# Reading a minibinder interface on a TusA-related sulfurtransferase

The surface this binder covers is formed mainly by two helical stretches of a TusA-related sulfurtransferase from Marinomonas. One presents methionine and leucine side chains beside a lysine, next to a short loop. The other mixes charged residues with a tyrosine and a methionine. The 93-residue minibinder lays its helices 1 and 3 across them.

Target sequence, possibly one domain of the protein: MLPIDTTEYDVFIDALEDRCPMPLLKTKMALTKMSMNGRLCIVASDEGSMKDIPRYIEMSEYIMEQSQIIDGVYMFVIRKGDV

Starting binder: QKNFYFSKNDEEMKEFLIELAKLIIELIKKLKKAFPEYQKELDKYEKQAEKLLKKKIDPKDIEDRFQQVQDLFEDFLDFYDKNLRAKFKAMKQ

The two are predicted to dock like this:
Amino acid sequence: MLPIDTTEYDVFIDALEDRCPMPLLKTKMALTKMSMNGRLCIVASDEGSMKDIPRYIEMSEYIMEQSQIIDGVYMFVIRKGDV
Amino acid sequence: QKNFYFSKNDEEMKEFLIELAKLIIELIKKLKKAFPEYQKELDKYEKQAEKLLKKKIDPKDIEDRFQQVQDLFEDFLDFYDKNLRAKFKAMKQ
Repeated sequence: MLPIDTTEYDVFIDALEDRCPMPLLKTKMALTKMSMNGRLCIVASDEGSMKDIPRYIEMSEYIMEQSQIIDGVYMFVIRKGDV
Repeated sequence: QKNFYFSKNDEEMKEFLIELAKLIIELIKKLKKAFPEYQKELDKYEKQAEKLLKKKIDPKDIEDRFQQVQDLFEDFLDFYDKNLRAKFKAMKQ
């Protein structure tokens, strides 16, 4: 698993012990409260989250800046941007 | 009425249930704008989510109601994957 410097992000969500759909819901709820151009990082291990979070971001106006999968740990970095 | 406690876990589960139903509705509204030709199919999912969101949630029903919303979400996402996803990704290029 890559080292993560959580100070790089406006919000960091440790969802390693959560199961679907909790990582997605935590992401949605945090993005709603974040300032524009803020960055969110979430880590999860649930297999459903590999599908749910990217599909949600695709349908949203948020931007997926990073998506990494190492040894069953999923890391997503999402920007609350315009358009 | 008095025999089972109402815990913070029940309130948390209820909040997540509501947020999941709201998420389904939000996504459907965006997709209806992009795909007017699928409006009837998308309306069916939206109506189901709205019904699950509006009906009162007794503590004894929370787990069942959450499962119903989750099942609806999975059904909706399966529909999206099969019918809309490739088209939607092409539109955003």

All structures and binding effects here are model predictions, and experiments might show something different. Each variant makes one mutation in the running best, initially the starting binder, and is compared with it.

## The methionine patch and the charged edge

Variant 1. The binder's F16, in helix 1, rests against the target's M22, L25 and M29. What happens when F16→Y adds a hydroxyl to the ring?

Result: The mutation is computed to be neutral, and F16 stays. Tyrosine keeps M22 and M29 but loses L25, suggesting some freedom in how this patch is covered.

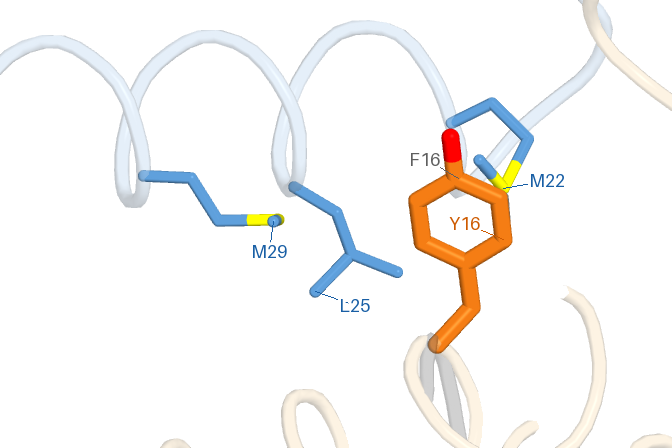
F16→Y beside the target's M22, L25 and M29, with the old side chain gray, the new one orange and target residues blue. Only one of the repeated predictions is pictured each time, with dashes for its possible hydrogen bonds; some don't hold up in repeat predictions, and the text doesn't count them.

Variant 2. In helix 3, the binder's K89 lies against the target's E58 without forming a salt bridge. How does K89→I fare?

Result: This change is computed to be favorable, and I89 enters the running best. Isoleucine still touches E58, while the binder's F73, F76 and Y80 gain contacts with the target's D52, M59 and R55, respectively. A nonpolar side chain here may help the whole helix settle against the target.

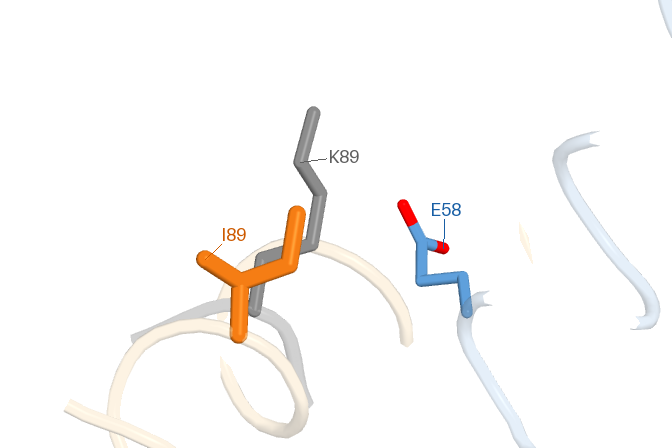
K89→I next to the target's E58.

Variant 3. The binder's L23, in helix 1, nestles among the target's L24, K28 and Y56. What does small, polar serine do in L23→S?

Result: It is computed to be strongly unfavorable, so L23 remains. Serine touches and hydrogen-bonds to K28 but reaches neither L24 nor Y56. The new bond probably cannot repay the lost nonpolar packing.

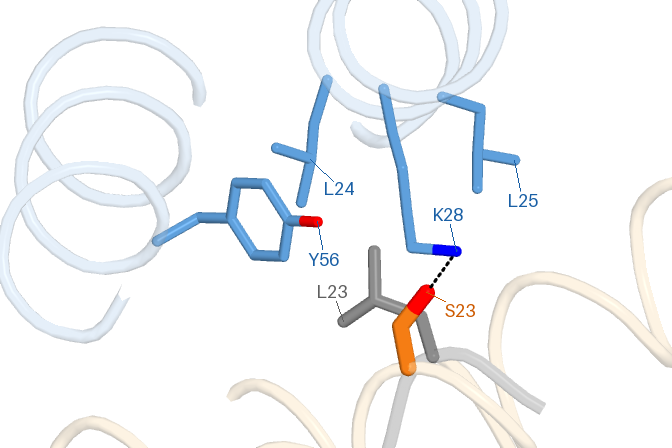
L23→S among the target's L24, L25, K28 and Y56.

Variant 4. F16→I replaces the binder's ring over the target's M22, L25 and M29 with a branched aliphatic group. Does the shape matter?

Result: The computed effect is negligible, and F16 is retained. Isoleucine touches P21 and M22 instead. Together with the tyrosine variant, this suggests that several largely nonpolar shapes can serve here.

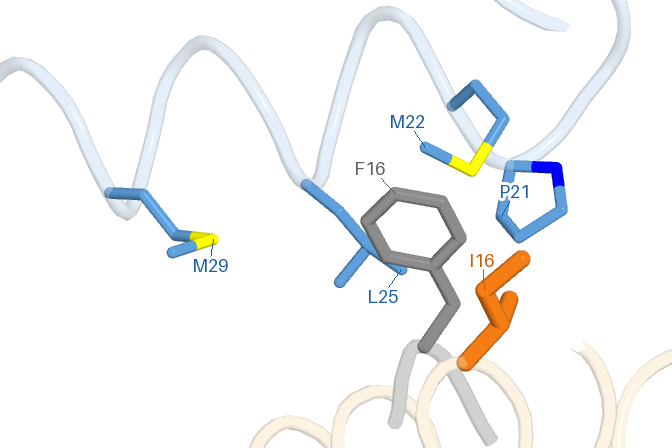
F16→I near the target's P21, M22, L25 and M29.

## Along the binder's helix 3

Variant 5. The binder's D81 forms salt bridges with the target's K51 and R55 and also lies against R55. What follows from D81→P?

Result: Proline is computed to be highly unfavorable and is rejected. The model finds no reliable bound arrangement, so there are no new contacts to read. Proline removes the negative charge and also lacks the backbone NH that a helix uses for hydrogen bonding. Either could be responsible, and this variant cannot separate them.

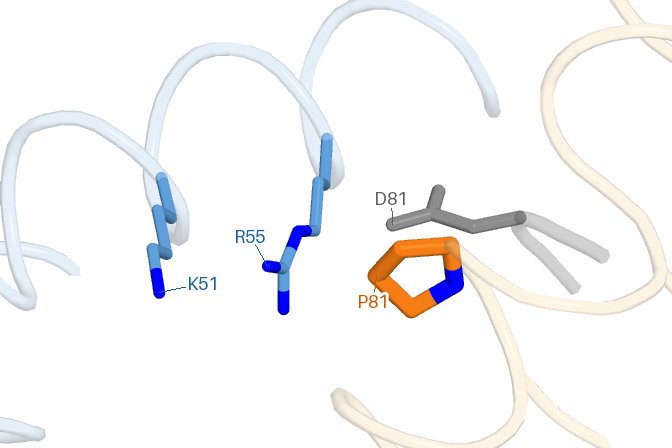
D81→P with the target's K51 and R55.

Variant 6. The binder's F76 leans on the target's M59. How is the extra hydroxyl of F76→Y received?

Result: The substitution is computed to be unfavorable, leaving F76 in place. Tyrosine still touches M59, so the contacts do not explain the difference. One possibility is that its hydroxyl sits in nonpolar surroundings without a hydrogen-bond partner.

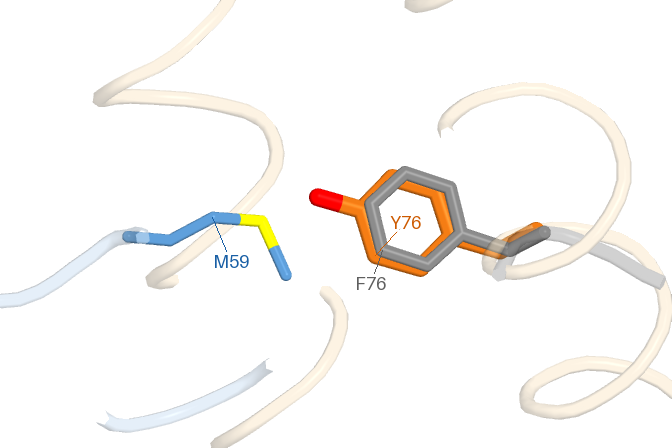
F76→Y against the target's M59.

Variant 7. The binder's Q70 hydrogen-bonds to the backbone of C20 in the target's loop. What is the effect of trimming it with Q70→A?

Result: The computed outcome is essentially unchanged, and Q70 stays. Alanine makes no consistent target contact, while the binder's F66 picks up the target's L25. The hydrogen bond may be worth little, or the new packing may offset its loss.

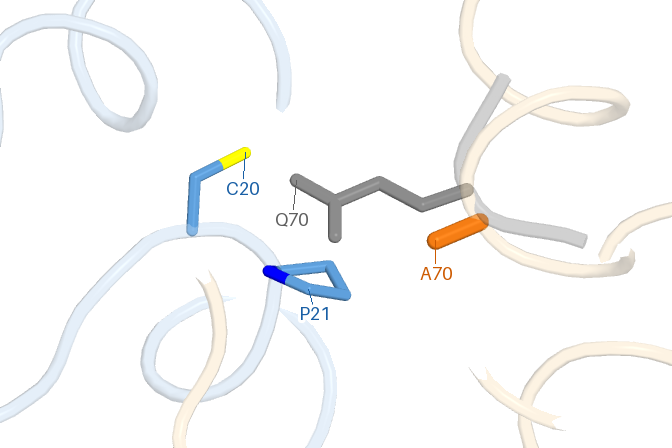
Q70→A by the target's C20 and P21.

Variant 8. The binder's I89 sits against the target's E58. What does I89→N, which brings a polar amide, do there?

Result: Asparagine is computed to be unfavorable, so I89 is kept. N89 touches and hydrogen-bonds to E58, but the contacts that the binder's F73, F76 and Y80 gained with isoleucine disappear. This supports the idea that position 89 influences how the helix sits, which may count for more than a local hydrogen bond.

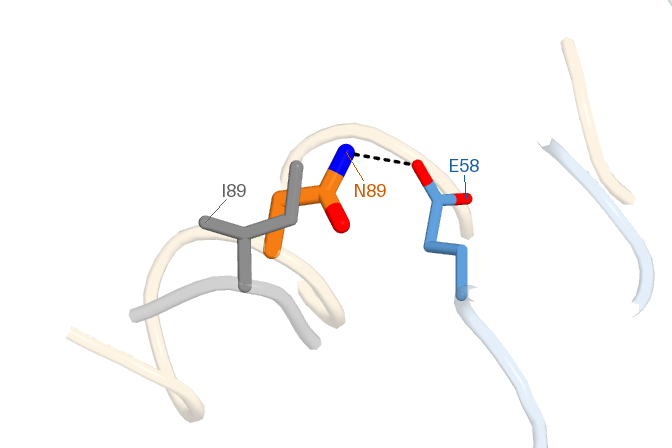
I89→N beside the target's E58.

## Helix 1 opposite the target's K28

Variant 9. The binder's E19 forms a salt bridge with the target's K28. What comes of removing its charge with E19→M?

Result: The exchange is computed to be neutral, and the running best keeps E19. Methionine gives up the salt bridge and lies against the target's L25 and M29. Nonpolar contact apparently substitutes for the ion pair at about equal value.

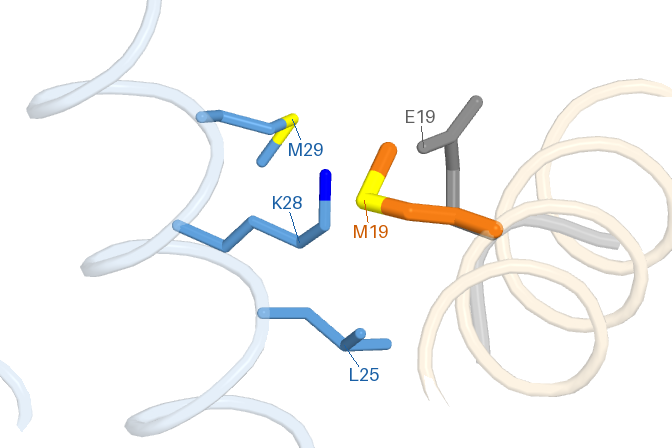
E19→M near the target's L25, K28 and M29.

Variant 10. L23→F puts an aromatic ring where the binder's leucine meets the target's L24, K28 and Y56. How does the site respond to more bulk?

Result: The larger residue is computed to be unfavorable, and L23 holds its place. Phenylalanine reaches the same partners, but the binder's L31 and F76 both lose the target's M59. The ring may prop the two proteins apart, disturbing packing farther along the interface.

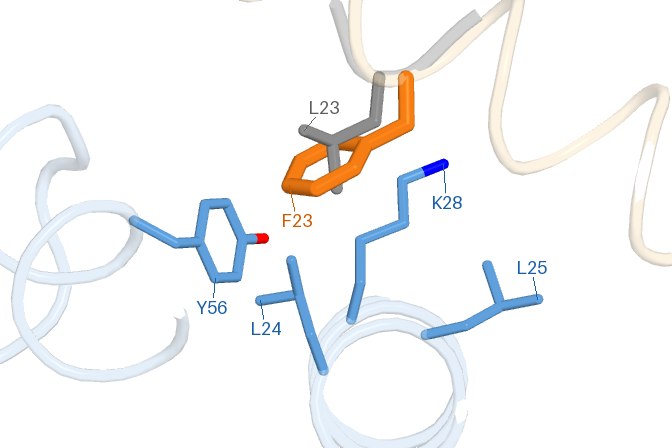
L23→F amid the target's L24, L25, K28 and Y56.

## Helix 3 from the target's loop to its charged face

Variant 11. The binder's F73 touches both the target's nonpolar L24 and its acidic D52. What does the smaller, more polar ring of F73→H bring?

Result: Histidine is computed to be favorable, and H73 joins I89 in the running best. It only grazes L24 and D52, so added contact does not account for the gain. Perhaps a polar ring is easier to accommodate beside a carboxylate, which is costly to shield from water with a nonpolar group.

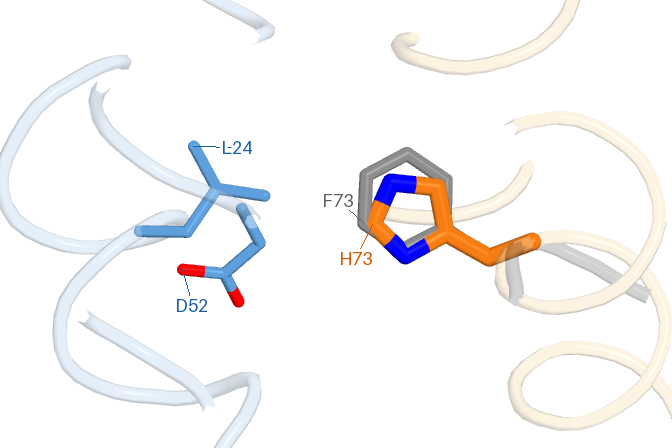
F73→H with the target's L24 and D52.

Variant 12. With H73 present, the binder's Q70 hydrogen-bonds to the target's C20 backbone and also rests on P21. How does Q70→A behave in this setting?

Result: Again the computed effect is neutral, and Q70 remains. Alanine has no lasting contact, and the binder's F66 once more gains the target's L25. The binder's L20 loses the target's P21, and I89 loses E58. Glutamine thus appears dispensable in both backgrounds.

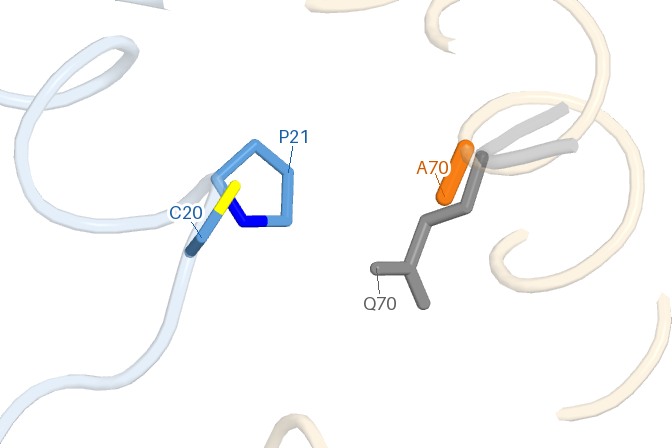
Q70→A in the H73 background, near the target's C20 and P21.

Variant 13. The binder's R85 lies against the target's R55 and E58, close to the like charge of the first and in a salt bridge with the second. What is the net effect of uncharged glutamine, R85→Q?

Result: On balance the mutation is computed to be unfavorable, so R85 stays. Glutamine hydrogen-bonds to E58, and the binder's K92 gains a hydrogen bond to the target's S60 backbone. However, the binder's L31 and F76 lose M59, and its L77 loses D52. Arginine's salt bridge and long packing surface seem to outweigh any repulsion from R55.

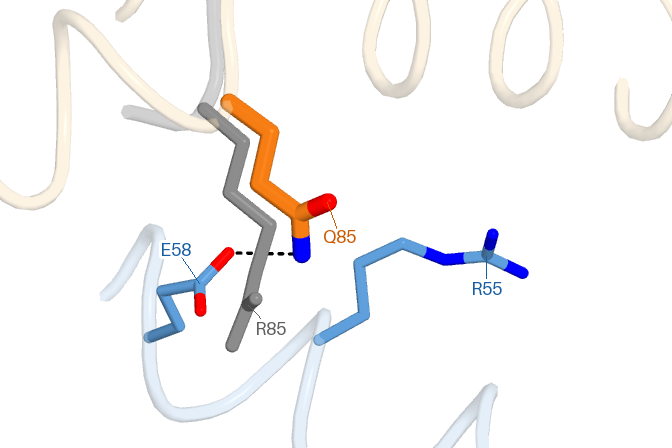
R85→Q facing the target's R55 and E58.

## The binder's N-terminal loop and both contact helices

Variant 14. Y5, in a loop near the binder's N-terminus, rests on the target's R19. What happens when Y5→F removes its hydroxyl?

Result: No appreciable change is computed, and Y5 is retained. Phenylalanine has no stable contact with the target, which suggests that this peripheral interaction contributes little.

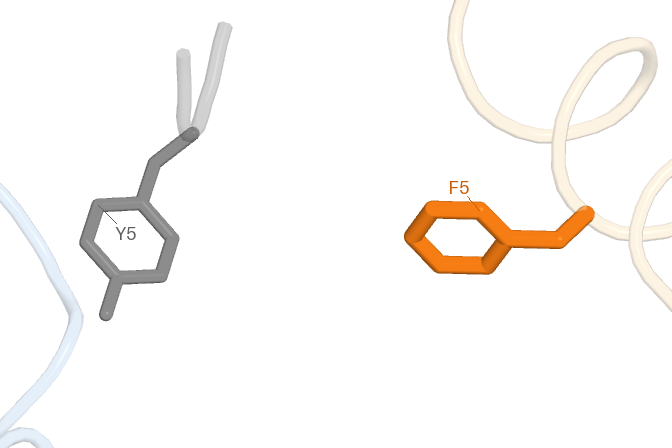
Y5→F, with the old binder laid onto the new pose and no target residue close enough to be drawn.

Variant 15. L23→V shortens the binder's side chain among the target's L24, K28 and Y56 while keeping it nonpolar. Where does valine land?

Result: It is computed to be about neutral, so L23 continues. Valine keeps K28 and Y56 but not L24, and the binder's E26 now touches and hydrogen-bonds to Y56. The binder's F76 and I89 lose the target's M59 and E58, respectively, so those losses are not always costly. Alongside serine and phenylalanine, valine points to a preference for an aliphatic side chain of moderate size.

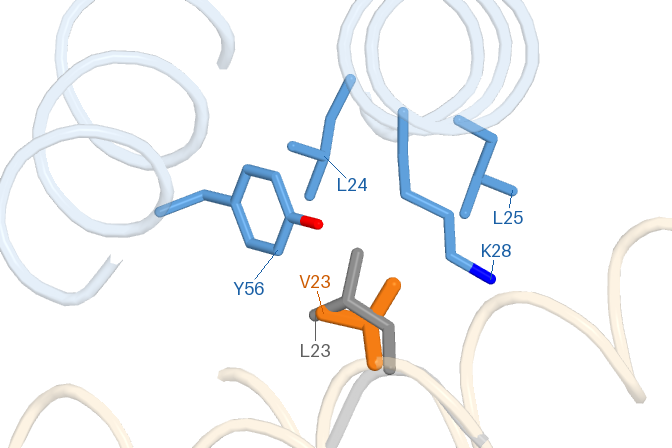
L23→V surrounded by the target's L24, L25, K28 and Y56.

Variant 16. I89→M places an unbranched, flexible side chain where the binder's isoleucine meets the target's E58. Does branching make a difference?

Result: The two residues are computed to be roughly equivalent, and I89 stays. Methionine also lies against E58. Since both do better than lysine or asparagine would, judging by their comparisons with isoleucine, nonpolar character probably matters more than exact shape.

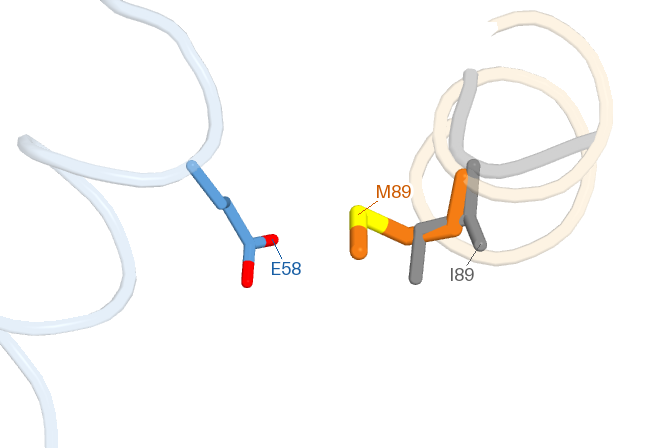
I89→M alongside the target's E58.

Variant 17. Y5→I removes the aromatic ring that the binder's loop sets against the target's R19. What effect does that have?

Result: This mutation is computed to be neutral, and Y5 is kept. Like phenylalanine, isoleucine makes no persistent target contact, again implying that little depends on this position.

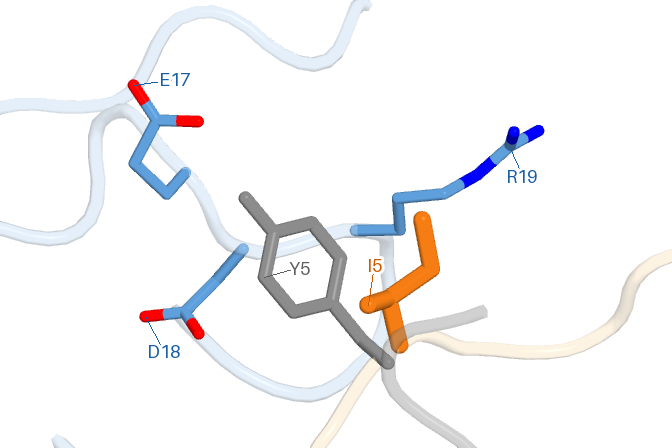
Y5→I with the target's E17, D18 and R19.

## The whole interface

The overall best carries K89→I and F73→H. It is computed to be much more favorable than the starting binder, and its interface is predicted with confidence.

Final binder: QKNFYFSKNDEEMKEFLIELAKLIIELIKKLKKAFPEYQKELDKYEKQAEKLLKKKIDPKDIEDRFQQVQDLHEDFLDFYDKNLRAKFIAMKQ

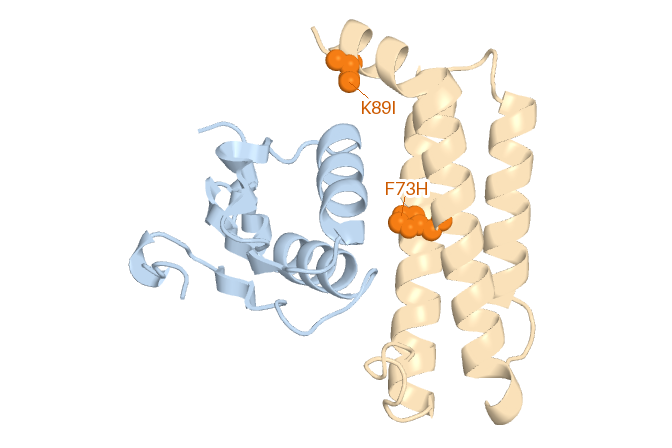
The final complex, with the target pale blue, the binder pale orange and the side chains that differ from the start as orange spheres.

The predictions favor a nonpolar core bordered by matched charges. At binder position 23, against the target's L24, K28 and Y56, they favor leucine or valine over the bulkier phenylalanine and especially over serine. The target's M59 is covered by the binder's L27, L31, F76, Y80 and F88. Of these only position 76 is varied, and it prefers phenylalanine to tyrosine.

On the target's charged face, the predictions favor keeping the binder's D81 opposite K51 and R55, where proline is to be avoided, and its R85 opposite E58, where glutamine falls short. Binder position 89 does best with isoleucine or methionine despite its acidic neighbor, while position 73, near the target's D52, prefers histidine to phenylalanine. Binder positions 5, 16, 19 and 70 tolerate the substitutions tried. Across the interface, the predictions argue against trading well-fitted packing or a supporting salt bridge for a lone hydrogen bond.